Designing a nanobody against a Bradyrhizobium STAS/SEC14 domain protein

Let us begin with a threonine, which sits on a helix of our target where three side chains of the starting nanobody meet it. The target is a STAS/SEC14 domain-containing protein from Bradyrhizobium, and the site comprises that helix and the neighbouring N-terminal strand. Every structure and outcome I describe is a computed prediction, with no experiment behind it.

Here is the target: MIEVDADLEEGIVTARFRGAVTNREFIDLATTIANFGSVDRVLVYLDWVGIDRWAFSVPTAGGVNEWRRARKMIARAALVHQPRLNRQAAWLAAFLRKEGVKVRSWRPQNADAAATWLRIV

Here is the starting nanobody: QVQLQESGGGTVQPGGSLKLSCSAAPEFLSRFISVGWFRQAPGQEREFVAGINLYADSTYYADSVKGRFTISRDNAMNAVYLQMNSVKAEDTAVYYCAATRYLYLSGPGRPKAYWGQGTQVTVSS

I number each chain sequentially, without an antibody scheme. Our threonine is Thr32, met by the binder's Ile33 in CDR1 and Asn53 and Tyr55 in CDR2, while CDR3 spans the strand and helix. Each trial mutates the best design so far, the incumbent.

Trial 1. Together, N53S, Y60F and R101Q greatly weaken predicted binding. In the incumbent, Asn53 hydrogen-bonds to target Thr32, Arg101 forms a salt bridge with target Asp5, and Tyr60 has no stable contact. The variant cannot be placed reliably on the target. I suspect the lost charge, but cannot separate the three mutations.

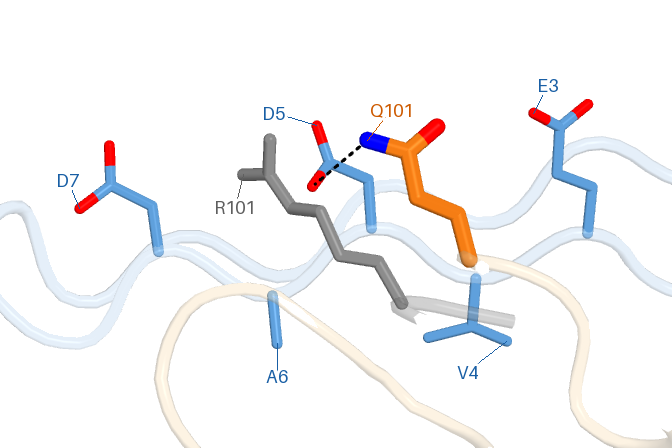
R101Q is shown near target Glu3, Val4 and Asp5, with the old side chain gray, the new one orange and target residues blue. These views use one predicted model apiece and draw its polar contacts as dashes; the discussion ignores those that don't recur across predictions.

Trial 2. The way I see it, Y60K is a non-event for predicted binding. Neither tyrosine nor lysine at this CDR2 position holds on to the target, which may explain the indifference. The incumbent stays.

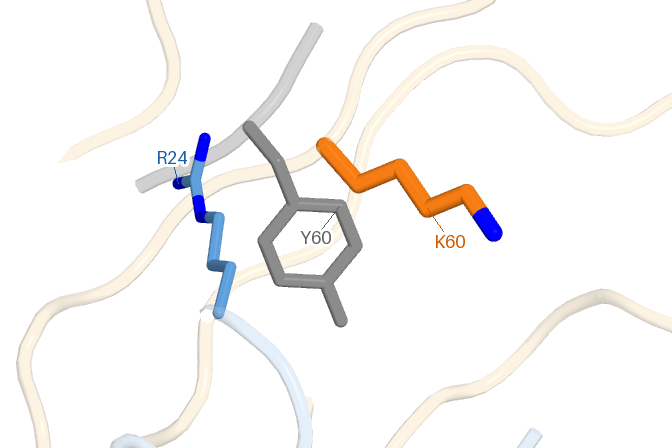
Y60K is shown with target Arg24.

Trial 3. If we make G109Y, the binder is expected to bind about equally well. This CDR3 glycine only grazes target Met1, whereas tyrosine rests against Met1 and Arg18. The added contact brings no evident benefit, and glycine stays.

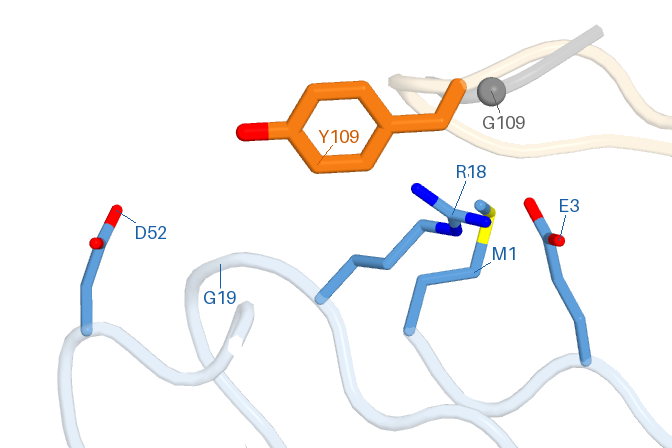
G109Y is shown near target Met1, Glu3 and Arg18.

Trial 4. For R31V, the computed result is rough parity with the incumbent. This CDR1 position has no lasting contact with either side chain in place, so its charge seems to matter little.

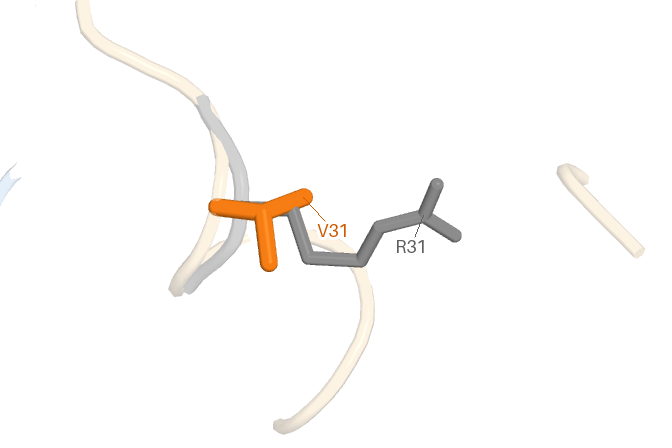
R31V is shown with the old binder laid onto the new pose and no target residue close enough to draw.

Trial 5. Combining Y60H, Y104G and G109R makes predicted binding much weaker. The binder's Tyr104 lies against target Arg24 and Glu25 and hydrogen-bonds to Asp28, while the other two positions make little or no contact. No dependable pose emerges. Removing the ring and loosening CDR3 with glycine is a plausible cause, though it is not isolated here.

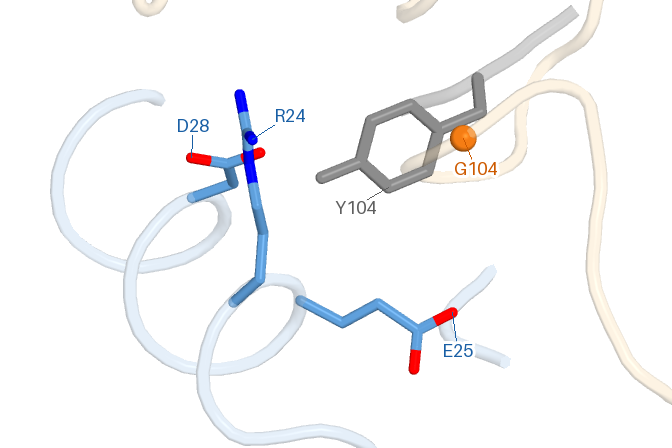
Y104G is shown with target Arg24, Glu25 and Asp28.

Trial 6. The Y104W variant is predicted to bind about as strongly as the incumbent. Tryptophan keeps contact with target Glu25, gives up Arg24 and the Asp28 hydrogen bond, and reaches Met1. The binder's Arg101 also gains a hydrogen bond to the backbone of target Ala6. I read this as an even trade, and tyrosine remains.

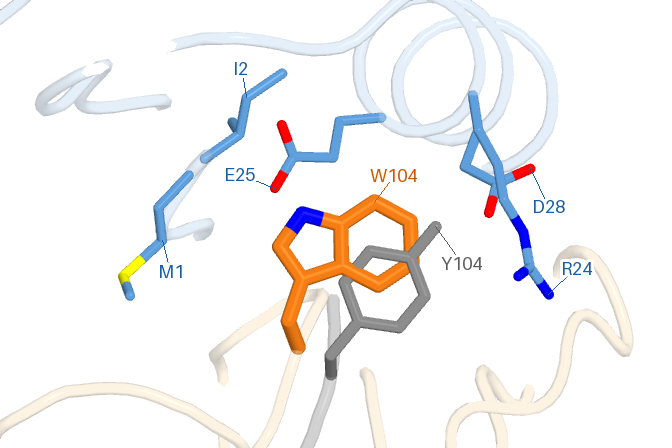
Y104W is shown near target Met1, Arg24, Glu25 and Asp28.

Trial 7. N53F sharply weakens modelled binding. Phenylalanine cannot make asparagine's hydrogen bond to target Thr32, and the variant finds no convincing pose. My inference is that the ring is too bulky this close to the helix.

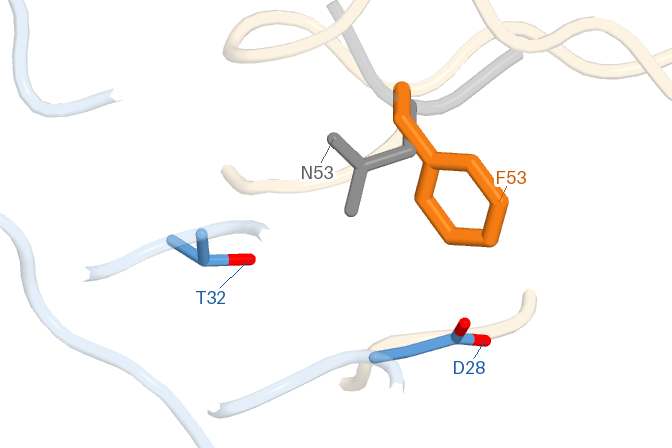
N53F is shown with target Asp28 and Thr32.

Trial 8. As I read the prediction, Y104K is a loss for binding. Tyrosine's contacts with target Arg24, Glu25 and Asp28 give way to an uncertain pose. You might expect lysine to suit those two acids, but since tryptophan is tolerated, a broad ring appears more useful than a positive charge.

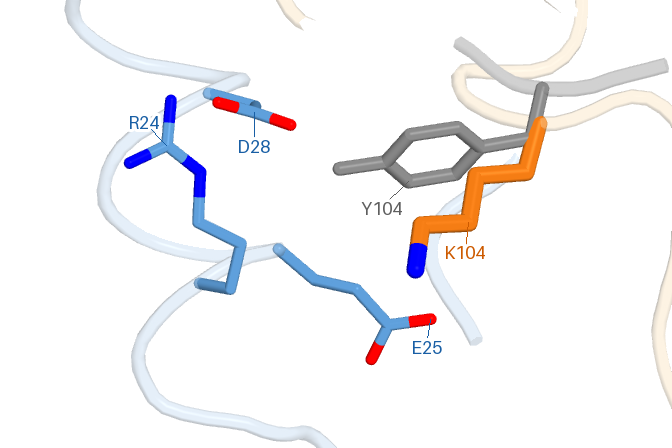
Y104K is shown with target Arg24, Glu25 and Asp28.

Trial 9. If we make L103I, the binder is predicted to bind better. This CDR3 leucine sits between strand and helix, touching target Ile2, Val4, Asp28 and Leu29. Isoleucine trades Leu29 for Glu25 in this model and adds a backbone-to-backbone hydrogen bond with Ile2. Beta-branched residues favor extended backbones, which may help the loop pair with the target strand. We carry L103I forward.

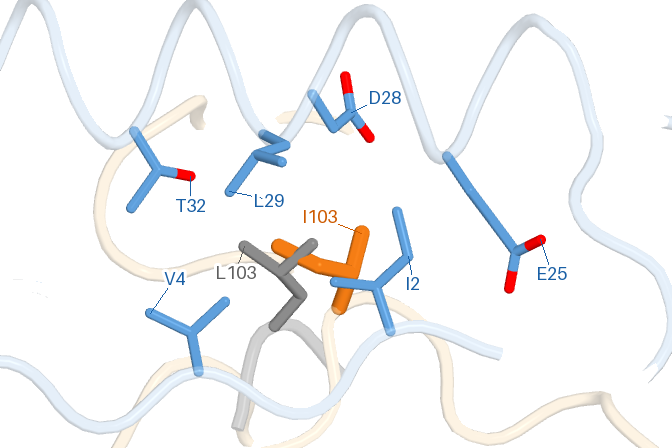
L103I is shown among target Ile2, Val4, Glu25, Asp28, Leu29 and Thr32.

Trial 10. For R101K, the computed result is a gain over the incumbent. Arginine here has a backbone hydrogen bond with target Val4, the Asp5 salt bridge and a contact with Glu3. Lysine keeps the first two, and the binder's Ile103 now reaches target Thr32. Perhaps the slimmer cation lets the loop settle better. R101K joins the incumbent.

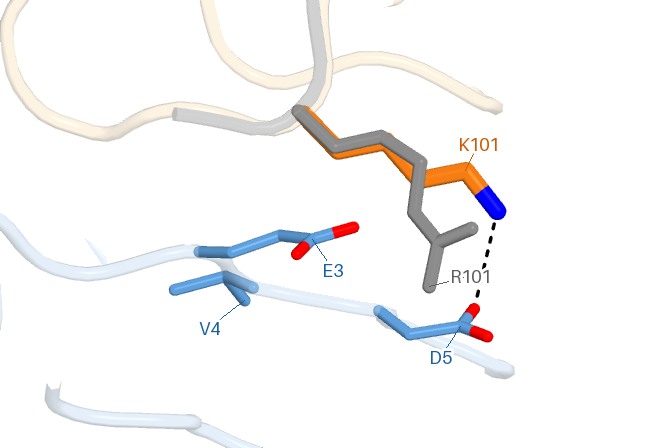
R101K is shown with target Glu3, Val4 and Asp5.

Trial 11. N53G makes predicted binding essentially no different. Target Thr32 loses its hydrogen bond from this position and its contact with the binder's Ile103, while the binder's Ala56 picks up target Asp28. The bond thus looks dispensable, which supports bulk as phenylalanine's problem. Asparagine stays.

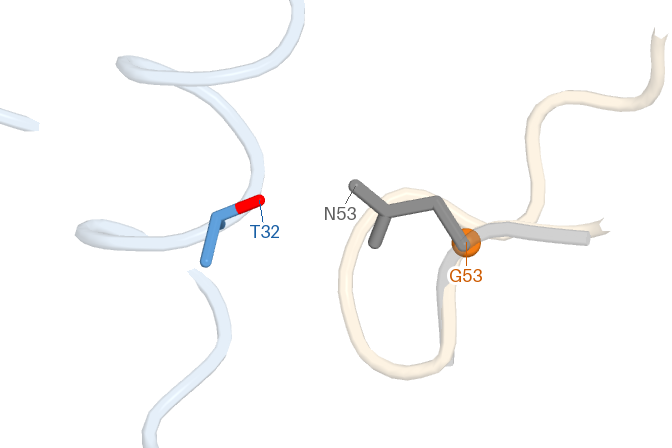
N53G is shown with target Thr32.

Trial 12. The A56R variant is expected to bind far less strongly than the incumbent. This CDR2 alanine nestles against target Thr31, and with arginine there is no trustworthy pose. Probably a long, charged side chain cannot fit where a methyl group does.

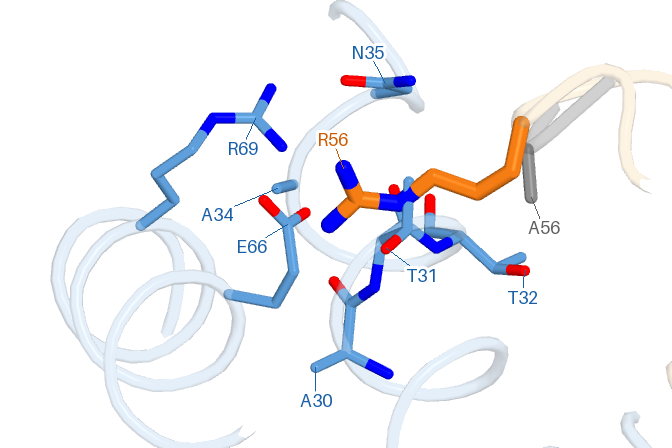
A56R is shown with the variant laid onto the earlier design's pose, near target Thr31, Asn35, Glu66 and Arg69.

Trial 13. K101T severely weakens predicted binding. Threonine retains the backbone bond with target Val4 and hydrogen-bonds to Glu3, but the Asp5 salt bridge disappears. The binder's Ile103 also loses target Leu29 and Thr32. A neutral hydrogen bond seems a poor substitute for the charge pair.

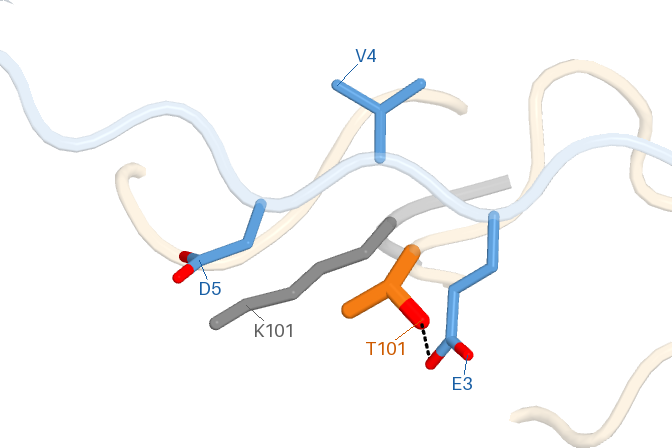
K101T is shown with target Glu3, Val4 and Asp5.

Trial 14. The way I see it, Y102W is a large loss for modelled binding. Both rings at this CDR3 position lie against target Met1 and Glu3. Elsewhere, though, the binder's Ile33 and Ile103 lose target Thr32, and its Tyr55 stops packing against target Asn35. The larger ring may lever the binder away from the helix.

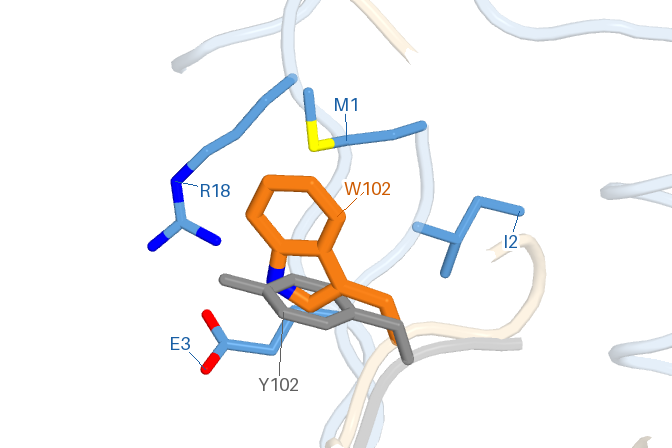
Y102W is shown with target Met1, Ile2, Glu3 and Arg18.

Trial 15. If we make D57L, Y102L and L105P together, the binder is predicted to bind better. Leu102 keeps tyrosine's contacts with target Met1 and Glu3, and the binder's Ile33 gains target Phe36. Positions 57 in CDR2 and 105 in CDR3 have no persistent contact before or after. A smaller residue at 102, one less negative charge near an acidic site, or a stiffer loop could each help, and I cannot apportion the credit. All three go forward.

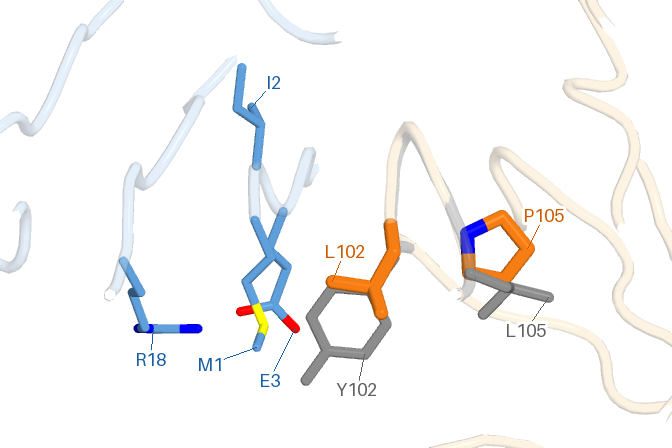
Y102L and L105P are shown with target Met1, Ile2, Glu3 and Arg18.

Trial 16. For S58W, the computed result is a loss relative to the incumbent. This CDR2 serine hydrogen-bonds to target Asp28. Tryptophan merely leans on that residue, and the binder's Tyr60 loses the contact it has by now made with target Arg24. A small hydroxyl seems the better partner for the carboxylate.

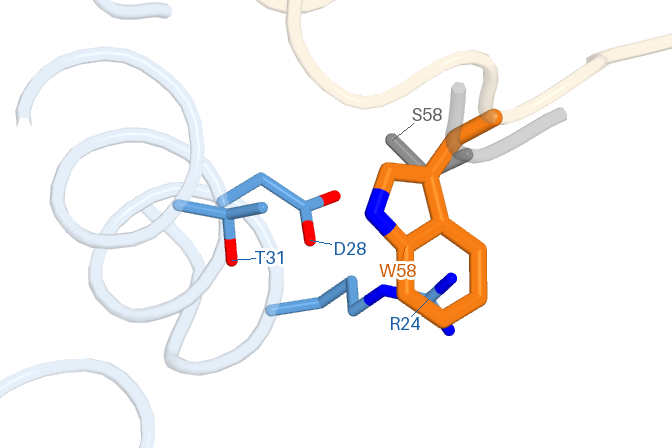
S58W is shown with target Arg24, Asp28 and Thr31.

Trial 17. I103Y makes predicted binding much weaker. Tyrosine keeps most of isoleucine's packing and even hydrogen-bonds to target Thr32, but it loses the Glu25 contact and the backbone bond with Ile2. The binder's Ile33 also parts from Thr32. I infer that the long ring disrupts pairing with the strand.

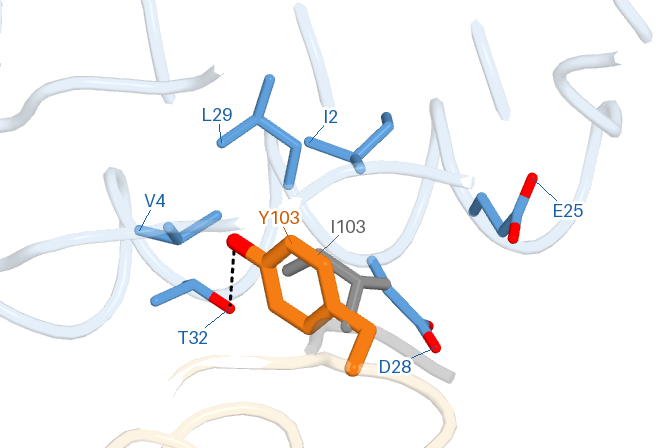
I103Y is shown among target Ile2, Val4, Glu25, Asp28, Leu29 and Thr32.

The best design is therefore the one from trial 15. It carries D57L, R101K, Y102L, L103I and L105P, and is predicted to bind far better than the starting nanobody.

Here is its sequence: QVQLQESGGGTVQPGGSLKLSCSAAPEFLSRFISVGWFRQAPGQEREFVAGINLYALSTYYADSVKGRFTISRDNAMNAVYLQMNSVKAEDTAVYYCAATKLIYPSGPGRPKAYWGQGTQVTVSS

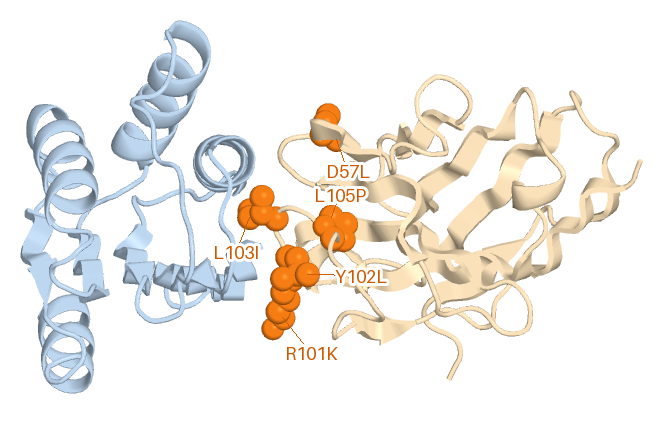
The whole final complex is shown with the target pale blue, the binder pale orange and side chains that differ from the start as orange spheres.

So what does this target want? The predictions favor a CDR3 that pairs its backbone with target Ile2 and Val4. They favor a positive charge at binder position 101 to meet target Asp5, preferably lysine, and isoleucine at 103 between strand and helix. Leucine or tyrosine serves at 102, and an aromatic ring at 104.

Along the helix, the best model rests the binder's Ile33 and Tyr55 on target Thr32 and Phe36, although neither binder position is varied here. Its Ser58 and Tyr60 offer hydrogen bonds to target Asp28. The predictions favor small side chains at binder positions 53, 56 and 58, and advise against bulk there, tryptophan at 102, tyrosine at 103, lysine at 104 and losing the charge at 101.